# Varying a nanobody against RecX

The target is the regulatory protein RecX from Nevskiaceae.

Target sequence: MTPEAARLKAMRLLGRREHSAWQLSRKLKAKGVESEVAEEVIGSLADSGWQSDPRYAEALIRSRIAQGHGPLRIRAELSVAGLDESLIREALDAADCDWTALAVETQARKFGGPPTNLAEKQKQYRGLAQRGFTGEQIRAALKGDFDQDD

Starting nanobody, numbered sequentially rather than by an antibody scheme: EVQLVESGGGVVQPGGSLRLSCAASGFTVSRAFSYWYRQAAGIERELIASIYNKGDTEYVDSVKGRFTISRDNSENTMYLQMNSLRAEDTGLYYCASLVQRDDDGDFIFYDYWGQGTLVTVSS

Structure prediction before any mutation:
Amino acid sequence: MTPEAARLKAMRLLGRREHSAWQLSRKLKAKGVESEVAEEVIGSLADSGWQSDPRYAEALIRSRIAQGHGPLRIRAELSVAGLDESLIREALDAADCDWTALAVETQARKFGGPPTNLAEKQKQYRGLAQRGFTGEQIRAALKGDFDQDD
Amino acid sequence: EVQLVESGGGVVQPGGSLRLSCAASGFTVSRAFSYWYRQAAGIERELIASIYNKGDTEYVDSVKGRFTISRDNSENTMYLQMNSLRAEDTGLYYCASLVQRDDDGDFIFYDYWGQGTLVTVSS
């Protein structure tokens, strides 16, 4: 595939939504673009502002906040998308999200209210942990001190 | 099929060391975000160590300087080296990995978990 054809494919992908440089590279290579050509094309698109890892991160963070996901999950997803640790930290800081409030809101939405016994508290804890909230955030979201009768 | 299999748990005296292993199949560990959780006797699971796809590592304060997460790409295996073990380190240790599949949608990531391996620190 010529560099020009690879560029057009990449621009079509970017026209649909943001991509990280790493995701775009994988999609081009899956279509038979050689690694050196893919790197050159993506570098050019990044220099011109068509591709942006910061914009990709912002879009993913916004999507995950809307779905009630916590910062540990979002950080992990951005890492898998190939973003550097420093950029990930910067993007999460820029989101300026009250993660504890999001955990409270997510708990109410997904479980219908505070747990009423220890077994329910443990179940809700696991659900919020899987969504990527920290233990501190989850404890704040799971109000209530229960006697341990099951 | 994707699997994560922990091993290396056991009983150790305070101040001792253990090395946990997490063998992965069905994906390449070097392209994943991988981490260890522990669940102490009680009610909560805690993320304790993580390794980014590019190799950077992070730890919670309670294990910094004592625990080291690593991976061996040739064996497709992740490790947790635990030194200077304390009674409060007793618990069930899980490995986990987050993976993006090539045939998925733009924001679809798959989370895989092992079954856990028990670590007991007692004299």

All structures and binding effects here are predicted, not measured, and could be mistaken.

## Mutant 1

The starting nanobody, our current lead, receives two replacements: Tyr52 to Leu in CDR2 and Gln100 to Leu in CDR3. It has no reliable pose, so the original contacts are unknown.

Computed against the current lead, the pair is negative for binding and is dropped. The mutant cannot be placed reliably either, leaving the loss unexplained.

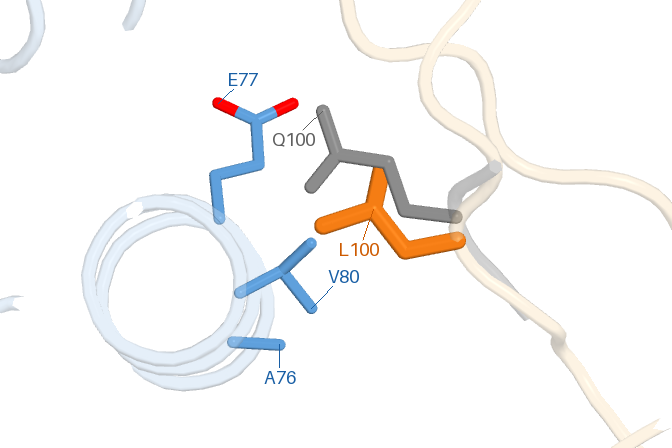
Gln100 to Leu near target Ala76, Glu77 and Val80, with the old binder overlaid on the new pose (old side chain gray, new orange, target blue). Throughout, dashed lines are the polar contacts of just the one model drawn; a bond that most other predictions lack is treated as absent in the text.

## Mutant 2

Asn53 to Val changes one CDR2 residue, whose original contacts are likewise unknown.

In terms of predicted binding, this is a large improvement, and the mutant becomes the current lead. A defined pose emerges, with Val53 resting against target Ser79 and Val80 and forming a backbone hydrogen bond to Ser79. A compact, nonpolar side chain probably suits this patch better than a polar amide.

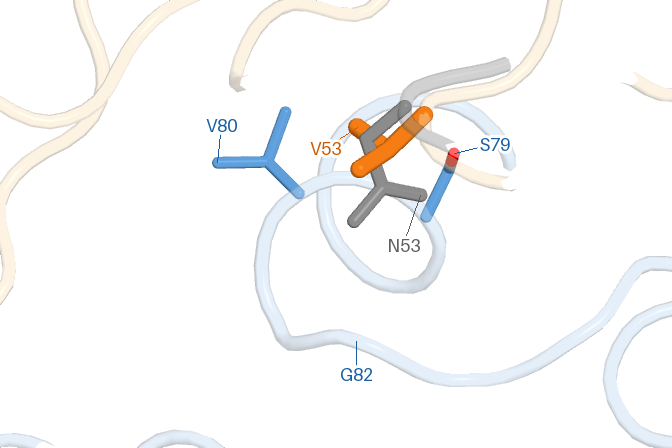
Asn53 to Val beside target Ser79, Val80 and Gly82.

## Mutant 3

Arg31 to Ala in CDR1 accompanies Tyr52 to Asp in CDR2. Arg31 lies against target Trp22, while Tyr52 covers target Arg75, Ser79, Glu85 and Ile88.

Predicted affinity is greatly diminished, so the current lead stays. The mutant has no dependable pose. Both replacements remove packing surface, and target Glu85 may repel the aspartate, but their effects cannot be separated.

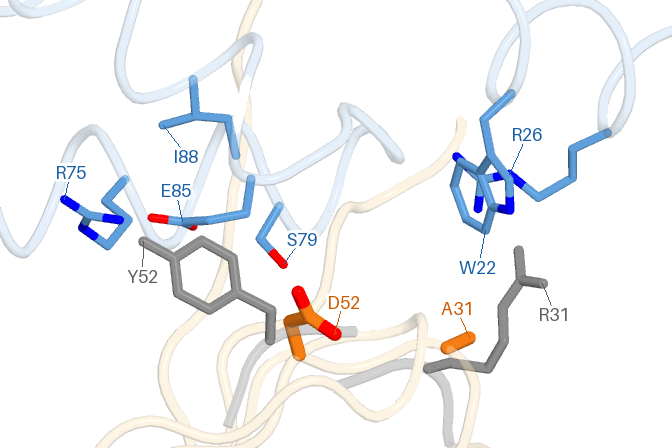
Tyr52 to Asp and Arg31 to Ala, with target Trp22, Arg75, Ser79 and Glu85.

## Mutant 4

CDR3 takes Asp106 to Glu and Phe107 to Ile. Asp106 forms a salt bridge with target Arg17, and Phe107 touches target Gln23, Arg26 and Lys27.

The computed effect is probably negative for binding, and neither replacement is kept. Glu106 only grazes target Arg17 and Ile107 loses target Arg26, although binder Gly105 gains a backbone hydrogen bond to target Lys27. Preserving charge and hydrophobicity may not be enough when shape changes.

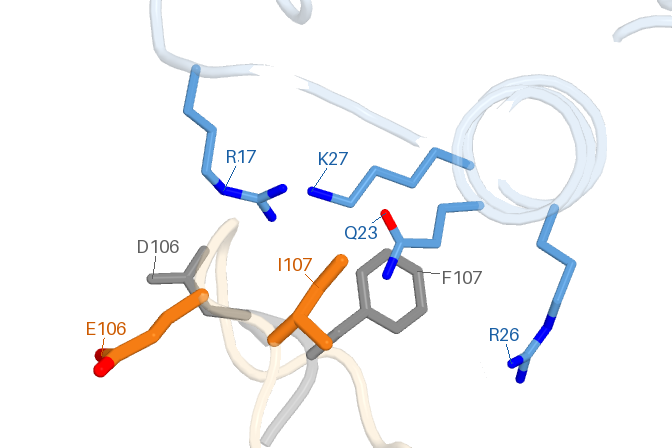
Phe107 to Ile and Asp106 to Glu, with target Arg17, Gln23, Arg26 and Lys27.

## Mutant 5

Phe33 to Tyr in CDR1 is paired with Tyr52 to Asp. Phe33 contacts target Ala76 and Ser79, and Tyr52 spans target Arg75, Ser79, Glu85 and Ile88.

For modelled binding, this is a large step backward from the current lead, which stands. Tyr33 keeps both contacts, but Asp52 merely brushes target Ser79, and binder Val53 loses its hold on that serine. Both mutants containing Asp52 fare badly, suggesting that the ring at 52 matters, though neither isolates it.

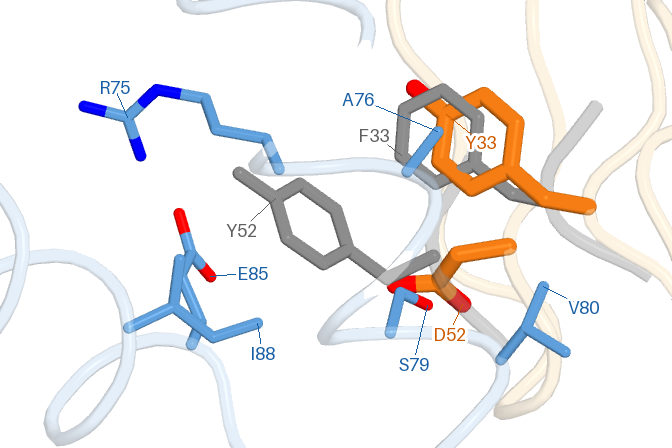
Phe33 to Tyr and Tyr52 to Asp, with target Arg75, Ala76, Ser79 and Glu85.

## Mutant 6

Ser50 to Trp in CDR2 comes with Gln100 to Gly in CDR3. Ser50 has no lasting target contact, while Gln100 leans on target Val80.

Predicted affinity improves, and both replacements enter the current lead. Trp50 finds no steady partner, and Gly100 hardly reaches target Val80. Elsewhere, binder Tyr52 gains a hydrogen bond to target Arg75, while binder Phe33 and Phe107 reach target Leu72 and Trp22, respectively. The benefit may therefore be indirect, arising from how the loops settle.

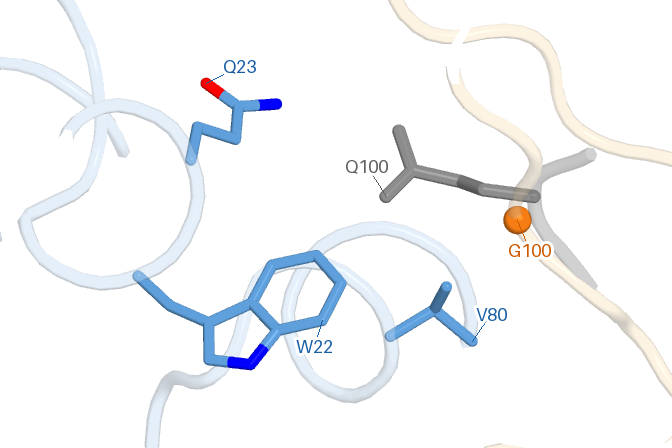
Gln100 to Gly near target Trp22, Gln23 and Val80.

## Mutant 7

Asp106 to Met and Phe109 to Met both alter CDR3. Asp106 pairs with target Arg17, and Phe109 sits against target Glu77 and Val80.

Computed against the current lead, the change is negative for binding and is set aside. Met109 keeps the same neighbours, but Met106 has no stable contact, and the salt bridge from binder Asp102 to target Arg26 also disappears. Losing two charge pairs plausibly contributes.

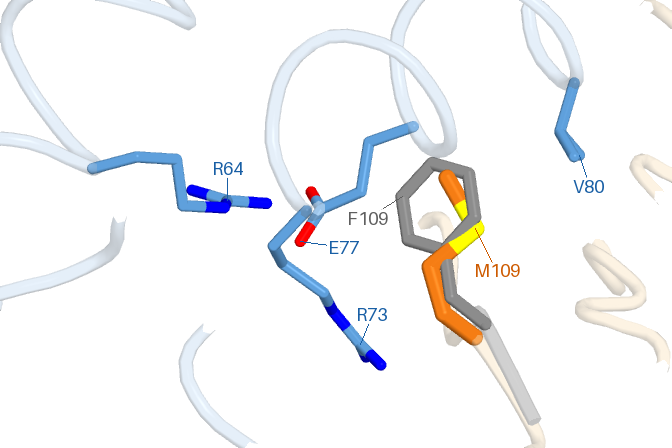
Phe109 to Met among target Arg64, Arg73, Glu77 and Val80.

## Mutant 8

CDR2 receives Val53 to Asp and Lys54 to Ala. Val53 holds target Ser79 and Val80, while Lys54 touches target Asp84 and hydrogen bonds to the backbone of target Gly82.

In predicted binding, this is a major step backward, and the current lead is unchanged. No trustworthy pose remains. Placing a charge against target Val80 is probably costly, as may be removing a positive charge beside target Asp84.

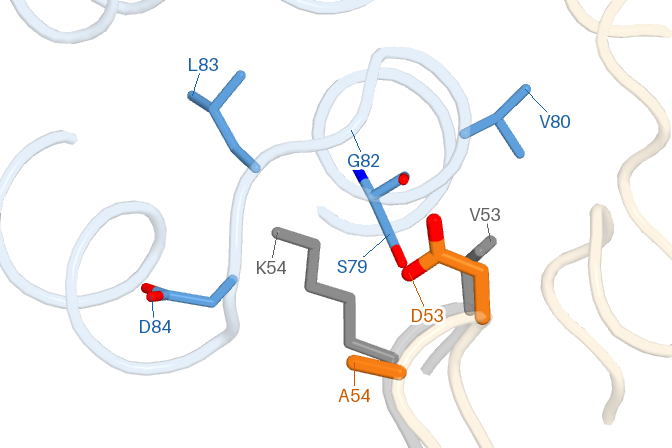
Val53 to Asp and Lys54 to Ala, overlaid on the earlier pose, with target Ser79, Val80, Gly82 and Asp84.

## Mutant 9

Phe33 to Leu in CDR1 joins Asp56 to His in CDR2. Phe33 touches target Leu72, Ala76 and Ser79, and Asp56 sits against the similarly charged target Glu85.

Modelled affinity falls sharply, so both are discarded. Leu33 retains only target Ala76, and His56 still touches target Glu85. Reduced packing may contribute, but the contacts do not explain so large a loss, especially as binder Glu58 gains a salt bridge to target Arg75.

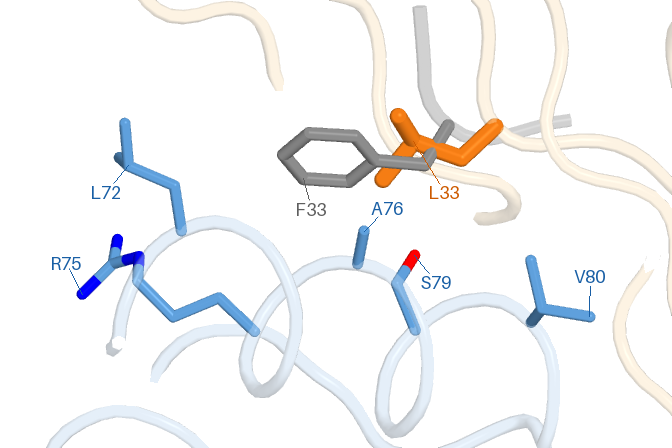
Phe33 to Leu beside target Leu72, Ala76 and Ser79.

## Mutant 10

Phe33 to Val is combined with Gly105 to Asp in CDR3. Phe33 again starts against target Leu72, Ala76 and Ser79, while Gly105 only skims target Lys27.

The computed result is positive for binding, making this the current lead. Val33 nestles against target Ala76 and Val80. Asp105 forms a salt bridge with target Arg16 and backbone hydrogen bonds to target Arg17 and Lys27. Binder Trp50 now reaches target Leu72, and framework Glu44 pairs with target Arg126, though a few other contacts lapse. An acid seems well suited to this basic patch, but either replacement could supply the gain.

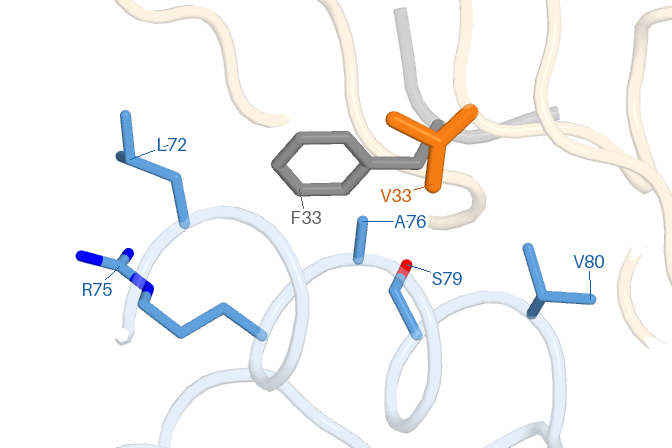
Phe33 to Val beside target Leu72, Ala76, Ser79 and Val80.

## Mutant 11

Thr28 to Ser in CDR1 and Ile108 to Thr in CDR3 change residues with no persistent target contact.

In terms of predicted binding, the pair is neither a gain nor a loss, and it is not carried forward. The new residues also stay clear of the target, which probably explains the tolerance.

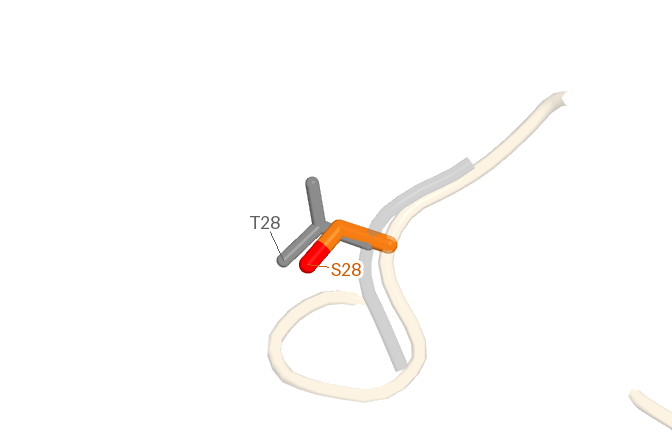
Thr28 to Ser, with no target residue close enough to draw.

## Mutant 12

CDR3 takes Val99 to Phe and Phe107 to Ser. Val99 lightly touches target Val80, while Phe107 lies against target Trp22, Gln23 and Val80.

Expected affinity is diminished versus the current lead, which remains. Phe99 adds no real packing, and Ser107 trades the ring's contacts for a backbone hydrogen bond to target Arg64. Binder Glu44 also loses its salt bridge. A small polar residue probably cannot cover the surface that the ring did.

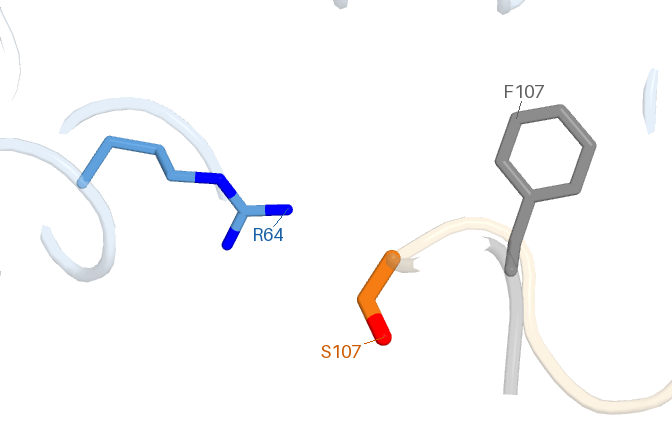
Phe107 to Ser near target Arg64, with the old binder overlaid on the new pose.

## Mutant 13

Phe109 to Arg is a single CDR3 replacement, at a ring that rests on target Glu77 and Val80.

Computed against the current lead, it is strongly negative for binding and is rejected. Yet Arg109 makes a salt bridge with target Glu77, hydrogen bonds to its backbone and to target Tyr56, and touches target Leu60. It also approaches the positive target Arg64. Repulsion and the cost of stripping water from a charge may outweigh the added bonds.

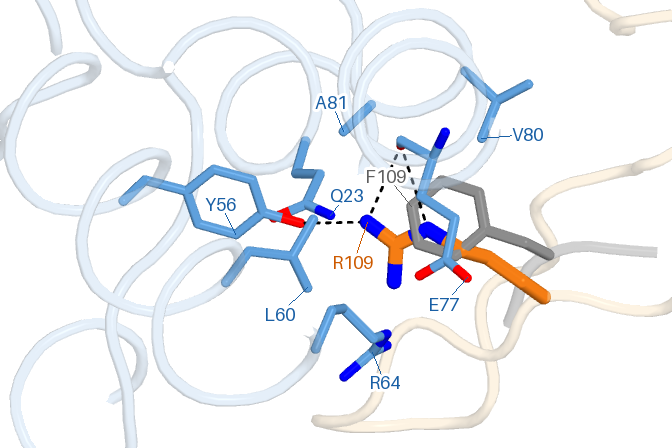
Phe109 to Arg among target Tyr56, Leu60, Arg64, Glu77 and Val80.

## Mutant 14

Leu98 to Arg and Phe109 to Tyr both fall in CDR3. Both original residues contact target Glu77 and Val80, and Leu98 also meets target Ala76.

For predicted binding, this is a long step backward, and neither is kept. Tyr109 preserves the packing and hydrogen bonds to the backbone of target Glu77, but Arg98 makes only glancing contacts. Binder Asp111 also loses its salt bridge to target Arg73. As with Arg109, added polarity seems unwelcome around target Val80.

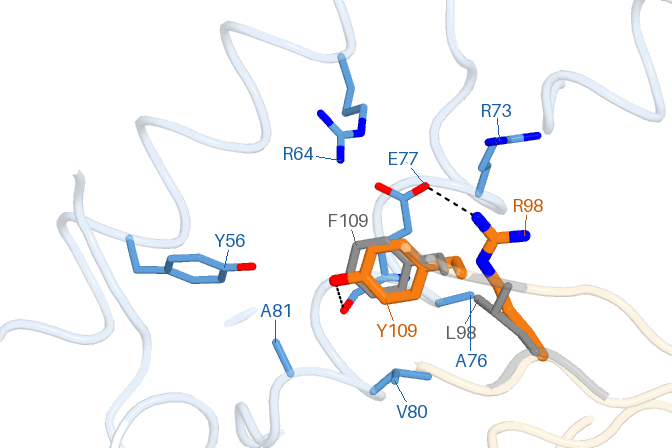
Phe109 to Tyr and Leu98 to Arg, with target Arg73, Ala76, Glu77 and Val80.

## Mutant 15

Arg31 to Met in CDR1 accompanies Asp111 to Trp in CDR3. Arg31 touches target Trp22, and Asp111 forms a salt bridge with target Arg73.

Predicted affinity is much diminished, so the current lead holds. Met31 still contacts target Trp22, whereas Trp111 scarcely meets target Arg73. The broken charge pair is the likelier cause, though it is not tested alone.

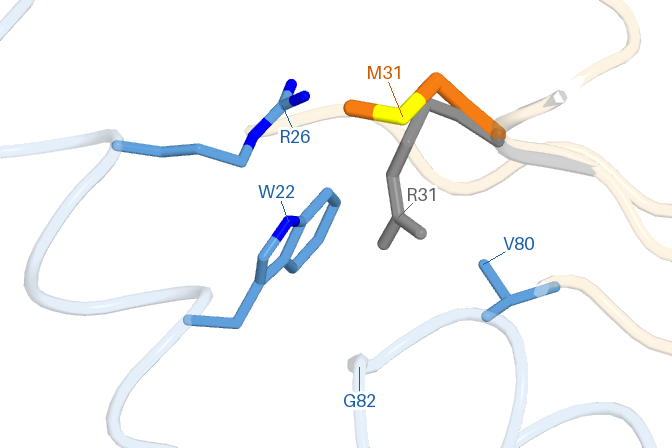
Arg31 to Met near target Trp22 and Arg26.

## Mutant 16

Val53 to Gln in CDR2 is paired with Phe107 to Trp in CDR3. Val53 fits against target Ser79 and Val80, and Phe107 against target Trp22, Gln23 and Val80.

The computed outcome is strongly negative for binding, and the pair is dropped. Gln53 keeps only the backbone hydrogen bond to target Ser79, while Trp107 keeps target Trp22 and Gln23. Both lose target Val80, suggesting that these larger side chains fit poorly around it.

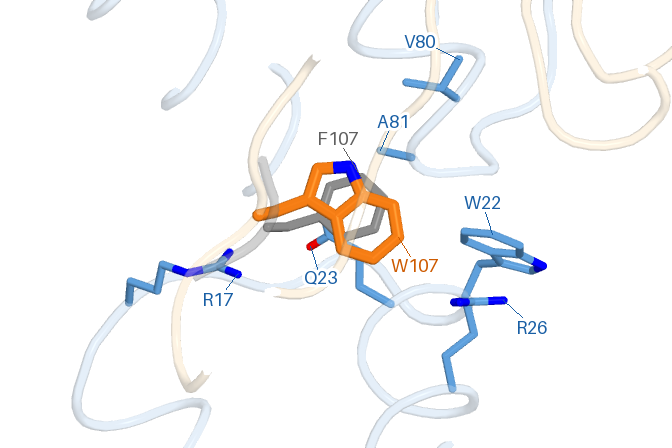
Phe107 to Trp near target Trp22, Gln23 and Val80.

## What the target wants from a binder

The best design overall is mutant 10, predicted to bind far better than the start and with a confidently modelled interface. It carries Phe33 to Val, Ser50 to Trp, Asn53 to Val, Gln100 to Gly and Gly105 to Asp.

Final sequence: EVQLVESGGGVVQPGGSLRLSCAASGFTVSRAVSYWYRQAAGIERELIAWIYVKGDTEYVDSVKGRFTISRDNSENTMYLQMNSLRAEDTGLYYCASLVGRDDDDDFIFYDYWGQGTLVTVSS

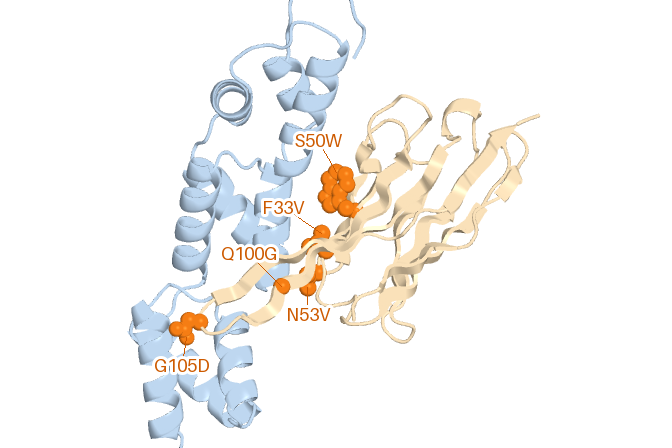
The final complex, with the target pale blue, the binder pale orange and side chains that differ from the start as orange spheres.

The predictions favor a nonpolar cluster around target Val80, built from binder Val33, Val53, Leu98, Phe107 and Phe109, with Tyr52 alongside on target Arg75 and Ser79. The evidence is clearest for a compact hydrophobic residue at 53 and for phenylalanine over arginine at 109, since those replacements are tested alone.

Around that cluster, they favor complementary charges. Binder Asp102, Asp105 and Asp111 meet target Arg26, Arg16 and Arg73, respectively. Binder Glu44 and Glu58 meet target Arg126 and Arg75, and binder Lys54 meets target Asp84.

Mostly on the evidence of paired replacements, the predictions argue against acids at binder positions 52 and 53, arginine at 98 or 109, exchanging Phe107, and removing acids that pair with target arginines. Extra polar bonds appear to be a poor trade for a close nonpolar fit at the centre of this site.